The target was profilin from Cyclophyllidea.

Target sequence: MSWNEIVESILKYNGASCACLAGIDGNIWASSPDFKPTQAEILKMIKVASGTEAESFTVNGKKVITVKCGDNELSATGNDYAVDVRVLKTMVIITGNSKPKDIPGVNRLLATAGNAMAEHLSHSGY

Starting antibody Fv, numbered sequentially along each chain: VH: QVQLQQSGPRLVRPSQTLSLTCAISGDSISTGGALWSWIRQSPSRGLEWLGRTYYLNKWKNDYAVSVKSRITVNPDTSRNQFTLQLNSVTPEDTALYYCARVVVSPEFPGFKYWGQGTLVTVSS VL: QSALTQPASVSGSPGQSITISCTGTSSDVGRDFAATWYQQHPDKAPKVLLYYNSIRPSGVSSRFSGSKSGNTASLTISGLQAEDQADYHCSSYKTPDELVFGGGTKLTVL

Modelled complex:
Amino acid sequence: MSWNEIVESILKYNGASCACLAGIDGNIWASSPDFKPTQAEILKMIKVASGTEAESFTVNGKKVITVKCGDNELSATGNDYAVDVRVLKTMVIITGNSKPKDIPGVNRLLATAGNAMAEHLSHSGY
Amino acid sequence: QVQLQQSGPRLVRPSQTLSLTCAISGDSISTGGALWSWIRQSPSRGLEWLGRTYYLNKWKNDYAVSVKSRITVNPDTSRNQFTLQLNSVTPEDTALYYCARVVVSPEFPGFKYWGQGTLVTVSS
Amino acid sequence: QSALTQPASVSGSPGQSITISCTGTSSDVGRDFAATWYQQHPDKAPKVLLYYNSIRPSGVSSRFSGSKSGNTASLTISGLQAEDQADYHCSSYKTPDELVFGGGTKLTVL
């Protein structure tokens, strides 16, 4: 199983149209086309997921507003993206939708995908 | 590149504390994604993972259930090293002790870097 | 007793294929069994051969392959060579926070 296959598995979840898997150092291991948050953006998402308050930040160059953060989880949404972020010991899972206003309740759908992947990968040593 | 150099006593008396140090060169102990671990090996029990320390927003520890009541693993960022303390040792703690680092990368999520090993004998 | 069961020893002749098993229970290896395999020569630290059941790190021979069925992972060594004589260990996470090793398997090349 490859990291590209895991990205493809995430994209099969309802509401997931983009995804990025990165190391805790912010370097991307695999991502969907056209969704490549910068290292600085990934490190910021890790920090916010830990509970460090931030009203807004950028994902793939676009502004998002924090919906919920803490306990290594982060949910955020904006005009261009909605994202769910799960921070594990060695990696971060970013699940998103690039047209969030087209899908009511998109953050809840993204959380379903994020939770499933986080559980799987944490039990695999990530 | 990354090297782990162990130090500490080779003989420890029963009921005392076993203390070992693992000095890190070629990288920082605070490197994200690194899990700094202690593993021991004996003929009767094979390899045993004892515990680890790592940095994710703060320093965290995980310990094997079998030693959880007796073990402490501490980072020392100023000396770029981490330590093992195992309290109340018995002869069953006699083993070859390794420090090791997990590096999780796209291709290699295992114990890639190991110290040279320290054979610790627990006896009177 | 190890949470992961391996045979104590296996043997084979040069050129043959051999398989080493690593079996746990769902309570001992968690929900999603993913094994890491190590090779250890005498007086050396272990070296990673496979992770996530079947993925080879760069520099590991394609003669080493792995698979998983339920709670049993298997390491297969094809085209057995004299330098393959070593101890082989499997590991897995019992929980996200606790790693366990198998008891180890001594491979003898006849």
């Amino acid at each position: 199983m490859s990291w590209n296959e895991i990205v493809e598995s995430i994209l099969k979840y309802n509401g997931a149209s983009c995804a990025c898997l990165a190391g805790i150092d912010g370097n991307i291991w695999a991502s969907s086309p056209d969704f490549k948050p910068t290292q600085a953006e990934i490190l910021k998402m890790i920090k916010v997921a830990s509970g460090t308050e931030a009203e807004s930040f950028t994902v793939n160059g676009k502004k998002v507003i924090t919906v919920k953060c803490g306990d290594n989880e982060l949910s955020a949404t904006g005009n261009d993206y909605a994202v769910d972020v799960r921070v594990l010991k060695t990696m971060v899972i970013i699940t998103g939708n690039s047209k969030p206003k087209d899908i009511p309740g998109v953050n809840r759908l993204l959380a379903t995908a994020g939770n499933a992947m986080a559980e799987h990968l944490s039990h695999s040593g990530y | 590149q990354v090297q782990l150099q162990q130090s500490g006593p080779r003989l420890v008396r029963p009921s005392q504390t076993l203390s070992l140090t693992c000095a890190i060169s070629g990288d920082s102990i605070s490197t994200g994604g690194a899990l700094w671990s202690w593993i021991r090996q004996s003929p009767s029990r094979g390899l045993e993972w004892l515990g680890r320390t790592y940095y994710l927003n703060k320093w965290k520890n995980d310990y094997a259930v079998s030693v959880k009541s007796r073990i402490t693993v501490n980072p020392d960022t100023s000396r770029n090293q981490f330590t093992l303390q195992l309290n109340s040792v018995t002869p069953e703690d006699t083993a070859l002790y390794y420090c090791a680092r997990v590096v999780v990368s796209p291709e290699f999520p295992g114990f890639k870097y190991w110290g040279q090993g320290t054979l610790v004998t627990v006896s009177s | 007793q190890s949470a992961l069961t391996q045979p104590a020893s296996v043997s084979g002749s040069p050129g043959q294929s051999i398989t080493i098993s690593c079996t746990g229970t769902s309570s001992d290896v968690g929900r999603d069994f993913a094994a890491t395999w190590y090779q250890q020569h005498p007086d050396k630290a272990p070296k990673v051969l496979l992770y996530y059941n079947s993925i080879r790190p760069s520099g590991v021979s394609s003669r080493f392959s792995g698979s998983k069925s339920g709670n049993t992972a298997s390491l297969t060594i094809s085209g057995l060579q004299a330098e393959d004589q070593a101890d082989y260990h499997c590991s897995s996470y019992k929980t996200p926070d606790e790693l366990v090793f198998g008891g180890g398997t001594k491979l003898t090349v006849l």

All structures were computer models, and effects on binding were predicted from their interfaces rather than measured.

## Candidate 1

VH S105→G with VL A34→V was predicted to be advantageous. In CDR-L1, valine lay against target S124 as alanine had, perhaps filling the space more fully. In CDR-H3, serine had grazed target W3 and W29, whereas glycine grazed only W29. The salt bridge from VL R31 to target E119 disappeared. Neither mutation could be credited alone, and both were carried forward.

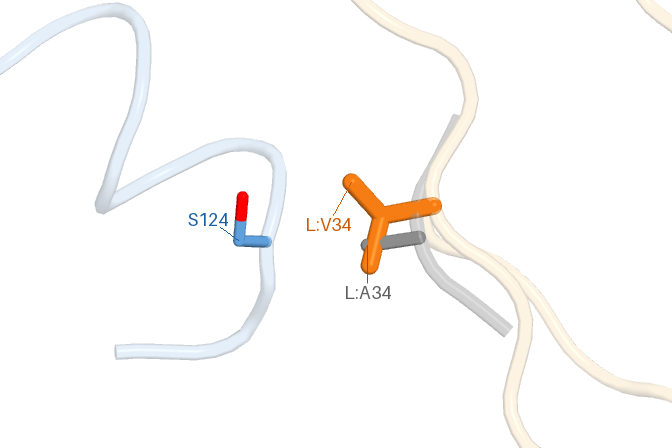
VL A34→V beside target S124, with the old side chain in gray, the new one in orange and the target in blue. In every panel, a dashed line is a polar contact in that particular model; only those that persist from model to model count as bonds in the text.

## Candidate 2

Combining VH Y54→W and VL Y93→F gave a poorer predicted binder than the best design so far. Tryptophan preserved the CDR-H2 contact with target K89. In CDR-L3, phenylalanine stayed against target S124 and G125 but lost H123. Either the bulkier ring in VH or the missing hydroxyl in VL may have been responsible.

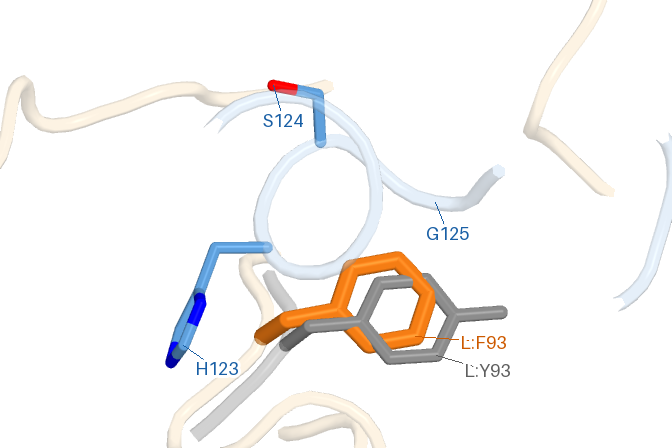
VL Y93→F with target H123, S124 and G125.

## Candidate 3

Predicted binding was weaker with VH N57→I and VL R31→L. The CDR-H2 contact shifted from target S50 to K47. In CDR-L1, arginine had rested against target H123, but the shorter, nonpolar leucine found no lasting partner. That loss was a plausible cause, although the mutations were not tested separately.

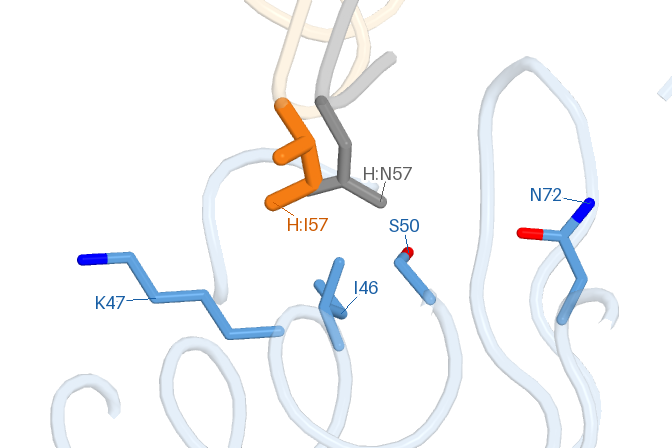
VH N57→I among target I46, K47, S50 and N72.

## Candidate 4

VH Y54→A alone was predicted to be severely damaging. The CDR-H2 tyrosine had lain against target K89, which alanine did not reach. The salt bridge from VL D97 to that lysine also disappeared, as did the contacts of VH L35 with target T90 and VH N57 with target S50. The ring probably supported the lysine's hydrocarbon stem and helped organize the surrounding interface.

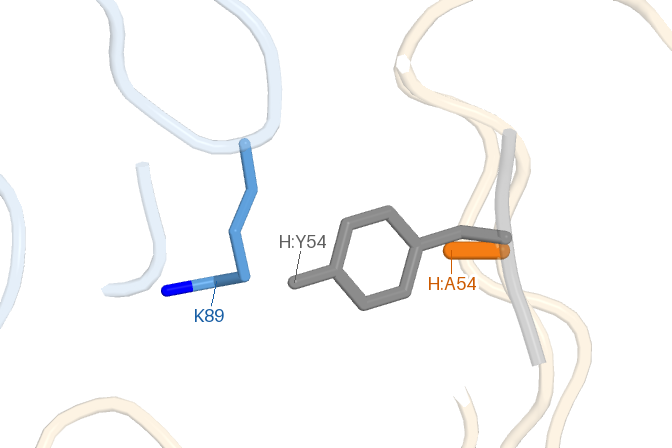
VH Y54→A beside target K89.

## Candidate 5

VH N57→L together with VH V103→P produced a better predicted binder. Leucine exchanged asparagine's contact with target S50 for one with K47, whose long aliphatic segment can suit a nonpolar neighbor. Neither residue at VH 103 made a stable target contact, but VH P106 gained packing against target W3, possibly through a change in CDR-H3 shape. The separate contributions were unresolved, and both mutations entered the best design so far.

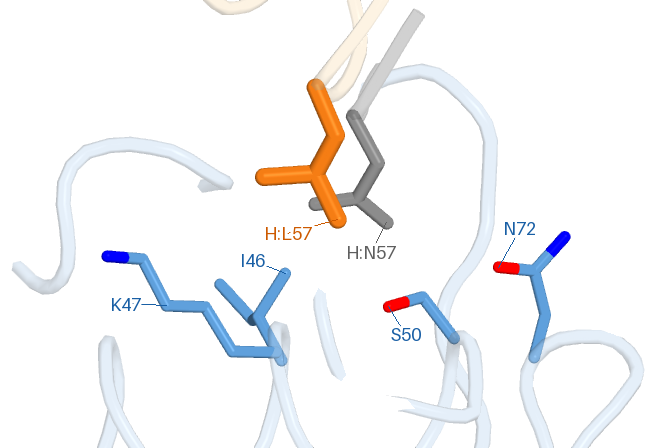
VH N57→L with target I46, K47, S50 and N72.

## Candidate 6

VH P103→T and VL D32→G were predicted to be tolerated, with essentially no net change. VH 103 still had no target partner, while glycine removed a marginal CDR-L1 contact with target H120. VH P106 also lost its packing against target W3. Neither those contacts nor the proline at VH 103 appeared essential, but the pair offered no gain and was not kept.

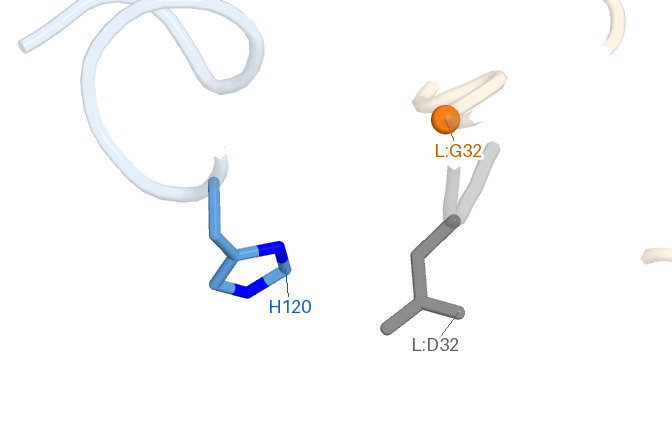
VL D32→G near target H120.

## Candidate 7

The single mutation VL P96→V weakened predicted binding. Like proline, valine made a backbone hydrogen bond to target K89 and lay against S122 and H123. Nearby, however, VL Y93 lost its contact with target H123. Proline's ring restricts the backbone, and it may have held CDR-L3 in a shape that positioned its neighbors.

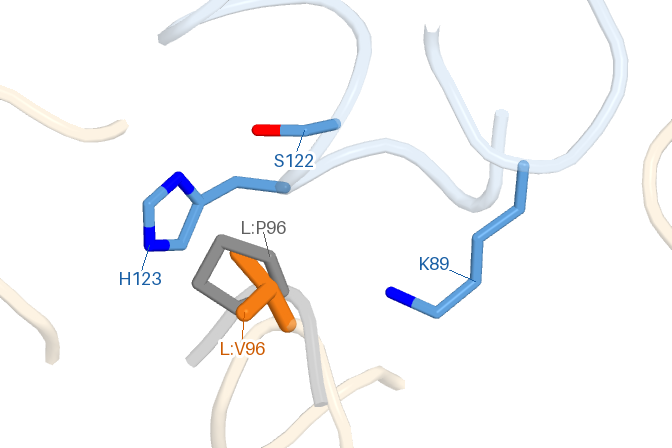
VL P96→V with target K89, S122 and H123.

## Candidate 8

VH G105→L with the reversion VL V34→A made a much poorer predicted binder. Leucine lost glycine's slight contact with target W29, while alanine still met target S124. These small differences did not explain the size of the effect. CDR-H3 may have accommodated a bulky residue poorly, and alanine may have packed less fully than valine.

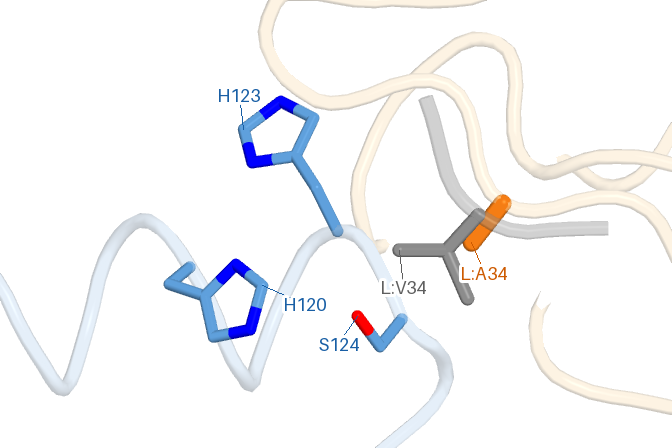
VL V34→A near target H120, H123 and S124.

## Candidate 9

With VH R52→N and VH P109→G, predicted binding was about unchanged. Asparagine gave up arginine's packing against target K89 but also removed a positive charge from beside that lysine, which gained a salt bridge to VH D62. Glycine lost proline's contacts with target G125 and Y126, and VH P106 no longer packed against target W3. Meanwhile, VL D32 gained a hydrogen bond to target H120, and VL Y93 met target S124. Gains and losses apparently balanced, and the pair was not adopted.

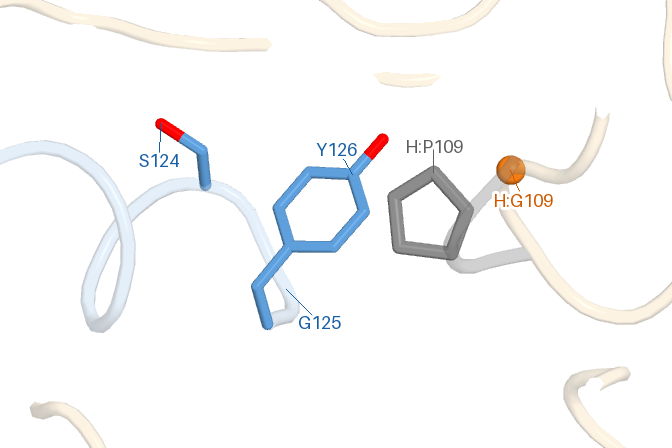
VH P109→G with target S124, G125 and Y126.

## Candidate 10

VH Y54→R plus VL Y93→R was predicted to be highly damaging. The VH tyrosine had contacted target K89, and the VL tyrosine target H123 and G125. The variant could not be placed reliably on the target, so its contacts were unknown. Another positive charge near target K89, already close to VH R52, may have been repulsive.

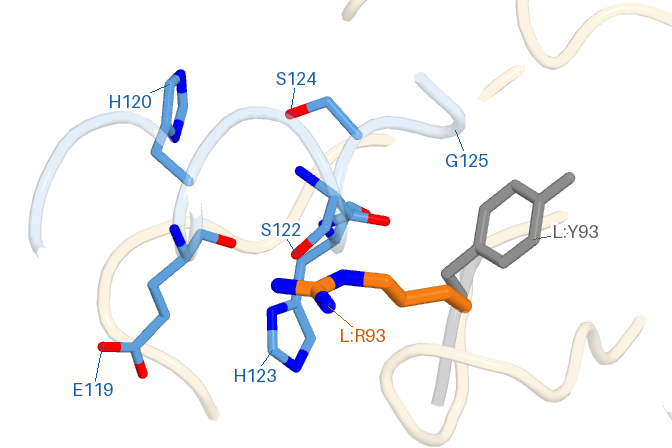
VL Y93→R, superimposed on the earlier design's pose, with target E119, H120 and S122 to G125.

## Candidate 11

VL Y93→N on its own strengthened predicted binding. Asparagine retained the contact with target H123 and replaced tyrosine's packing against G125 with a hydrogen bond to that residue's backbone. A compact amide seemed to suit the exposed main chain near the target's C-terminus better than a large ring. The mutation joined the best design so far.

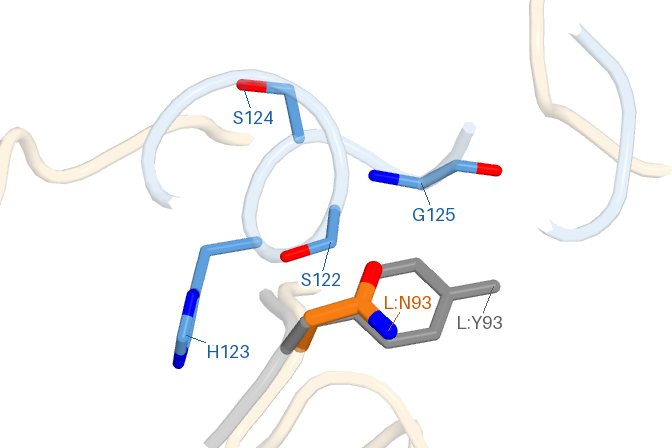
VL Y93→N alongside target S122, H123, S124 and G125.

## Candidate 12

VH F108→Y was predicted to be neutral. The CDR-H3 phenylalanine had only brushed target Y126, and tyrosine made no persistent contact, suggesting that its hydroxyl had no useful partner. VL R31 lost a hydrogen bond to target H123 without evident cost. Phenylalanine was retained.

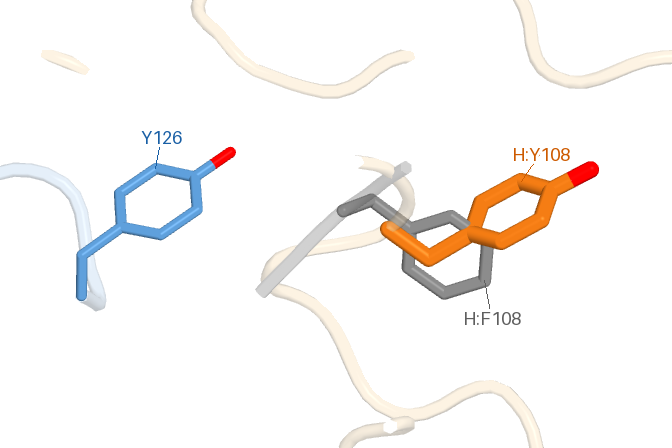
VH F108→Y near target Y126.

## Candidate 13

VL T95→H yielded a poorer predicted binder. Both residues made only glancing contact with target H123, but VL R31 stopped packing against that histidine. The larger side chain in CDR-L3 may have disturbed the neighboring loop while adding little of its own.

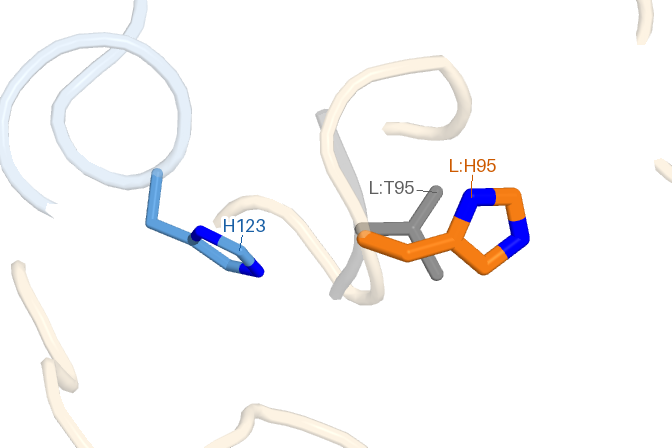
VL T95→H beside target H123.

## Candidate 14

Predicted binding became weaker after VH L57→G and VL N93→T. Glycine, lacking a side chain, surrendered the contact with target K47. Threonine stayed against target H123 but hydrogen-bonded to its backbone instead of that of G125. The lost packing, the relocated bond or both could have accounted for the decline.

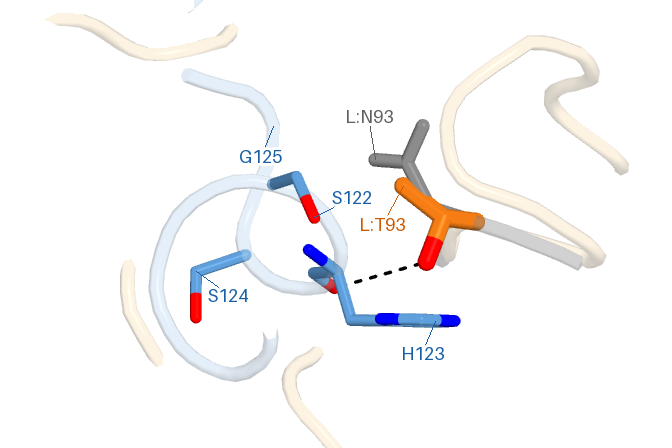
VL N93→T with target S122, H123, S124 and G125.

## Candidate 15

The candidate carrying VH L35→W and VH R52→E was a far poorer predicted binder. Leucine in CDR-H1 had contacted target T90, and arginine target K89, but no dependable arrangement emerged for the new complex. Glutamate might have been expected to complement the lysine. Any such benefit was perhaps outweighed by crowding from tryptophan, though neither mutation was isolated.

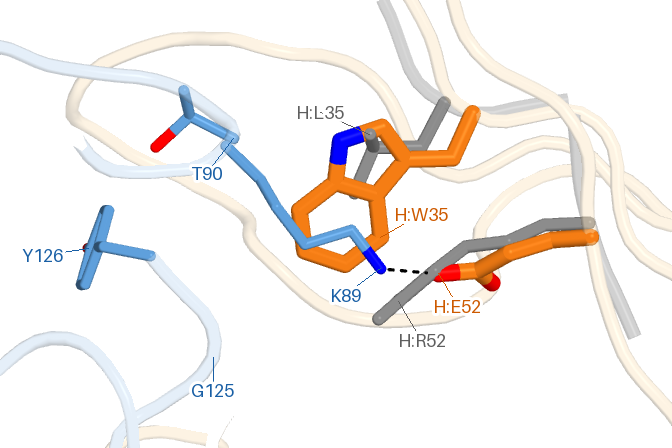
VH L35→W and VH R52→E with target K89, T90, G125 and Y126.

## Candidate 16

VH E107→F and VL N93→L left predicted binding much weaker. Glutamate in CDR-H3 had scarcely reached target Y126, whereas phenylalanine formed a backbone hydrogen bond to it. Leucine still contacted target H123, but its nonpolar side chain could not bond to G125. Hydrogen bonds from VL R31 to target H123 and from the VL P96 backbone to target K89 also vanished. Disruption of this polar network was a plausible cause, although the VH mutation may have contributed.

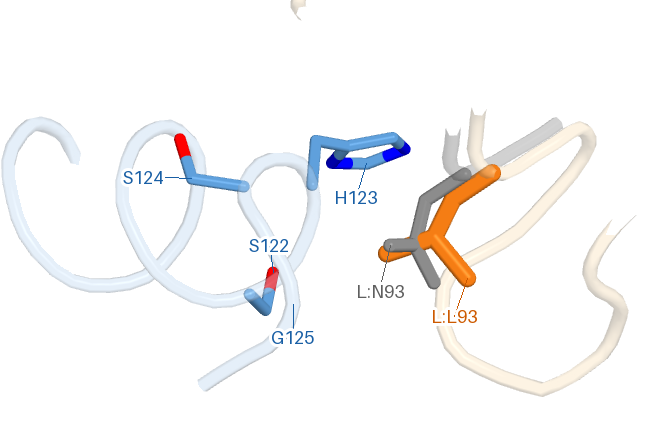
VL N93→L with target S122, H123, S124 and G125.

## Final design and target preferences

Candidate 11 was the best overall, carrying VH N57→L, V103→P and S105→G with VL A34→V and Y93→N. It was a far better predicted binder than the starting design, and its interface was modelled with confidence.

Final sequence: VH: QVQLQQSGPRLVRPSQTLSLTCAISGDSISTGGALWSWIRQSPSRGLEWLGRTYYLLKWKNDYAVSVKSRITVNPDTSRNQFTLQLNSVTPEDTALYYCARVPVGPEFPGFKYWGQGTLVTVSS VL: QSALTQPASVSGSPGQSITISCTGTSSDVGRDFVATWYQQHPDKAPKVLLYYNSIRPSGVSSRFSGSKSGNTASLTISGLQAEDQADYHCSSNKTPDELVFGGGTKLTVL

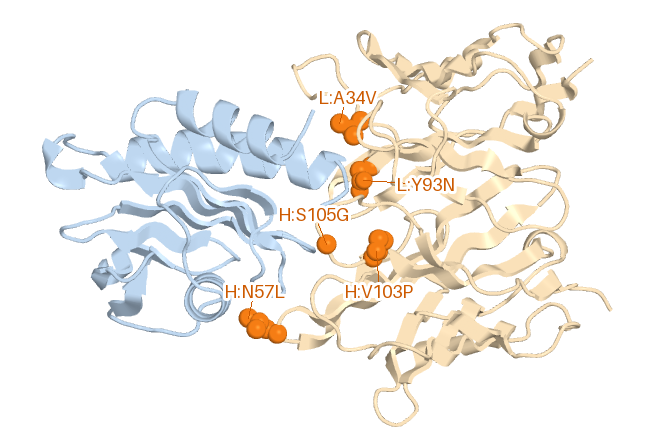
The final complex, with the target in pale blue, the binder in pale orange and side chains that differ from the start as orange spheres.

Around target K89, the predictions favored tyrosine at VH 54, an acidic partner at VL 97 and proline at VL 96. Leucines supplied the other nonpolar contacts from CDR-H1 and CDR-H2: VH 35 against target T90, VH 56 against I24 and V87, and VH 57 against K47.

Along the target's C-terminal segment, the clearest preference was asparagine at VL 93, bonded to the backbone of target G125. The favored design also placed VL R31 against target H123, VL V34 against S124, and VL Y52 against M1, H120 and S124. In CDR-H3, VH P106 engaged target W3 and W29, with glycine preceding it. Support for the choices at VH 35, 57 and 105 and VL 31 and 34 came only from paired mutations, and VH 56, VH 106, VL 52 and VL 97 were never varied.

The predictions disfavored removing the ring at VH 54, exchanging VL P96 for valine and placing histidine at VL 95. Less directly, they argued against added bulk at VH 35 or 105, arginine at VH 54, and nonpolar or positively charged side chains at VL 93.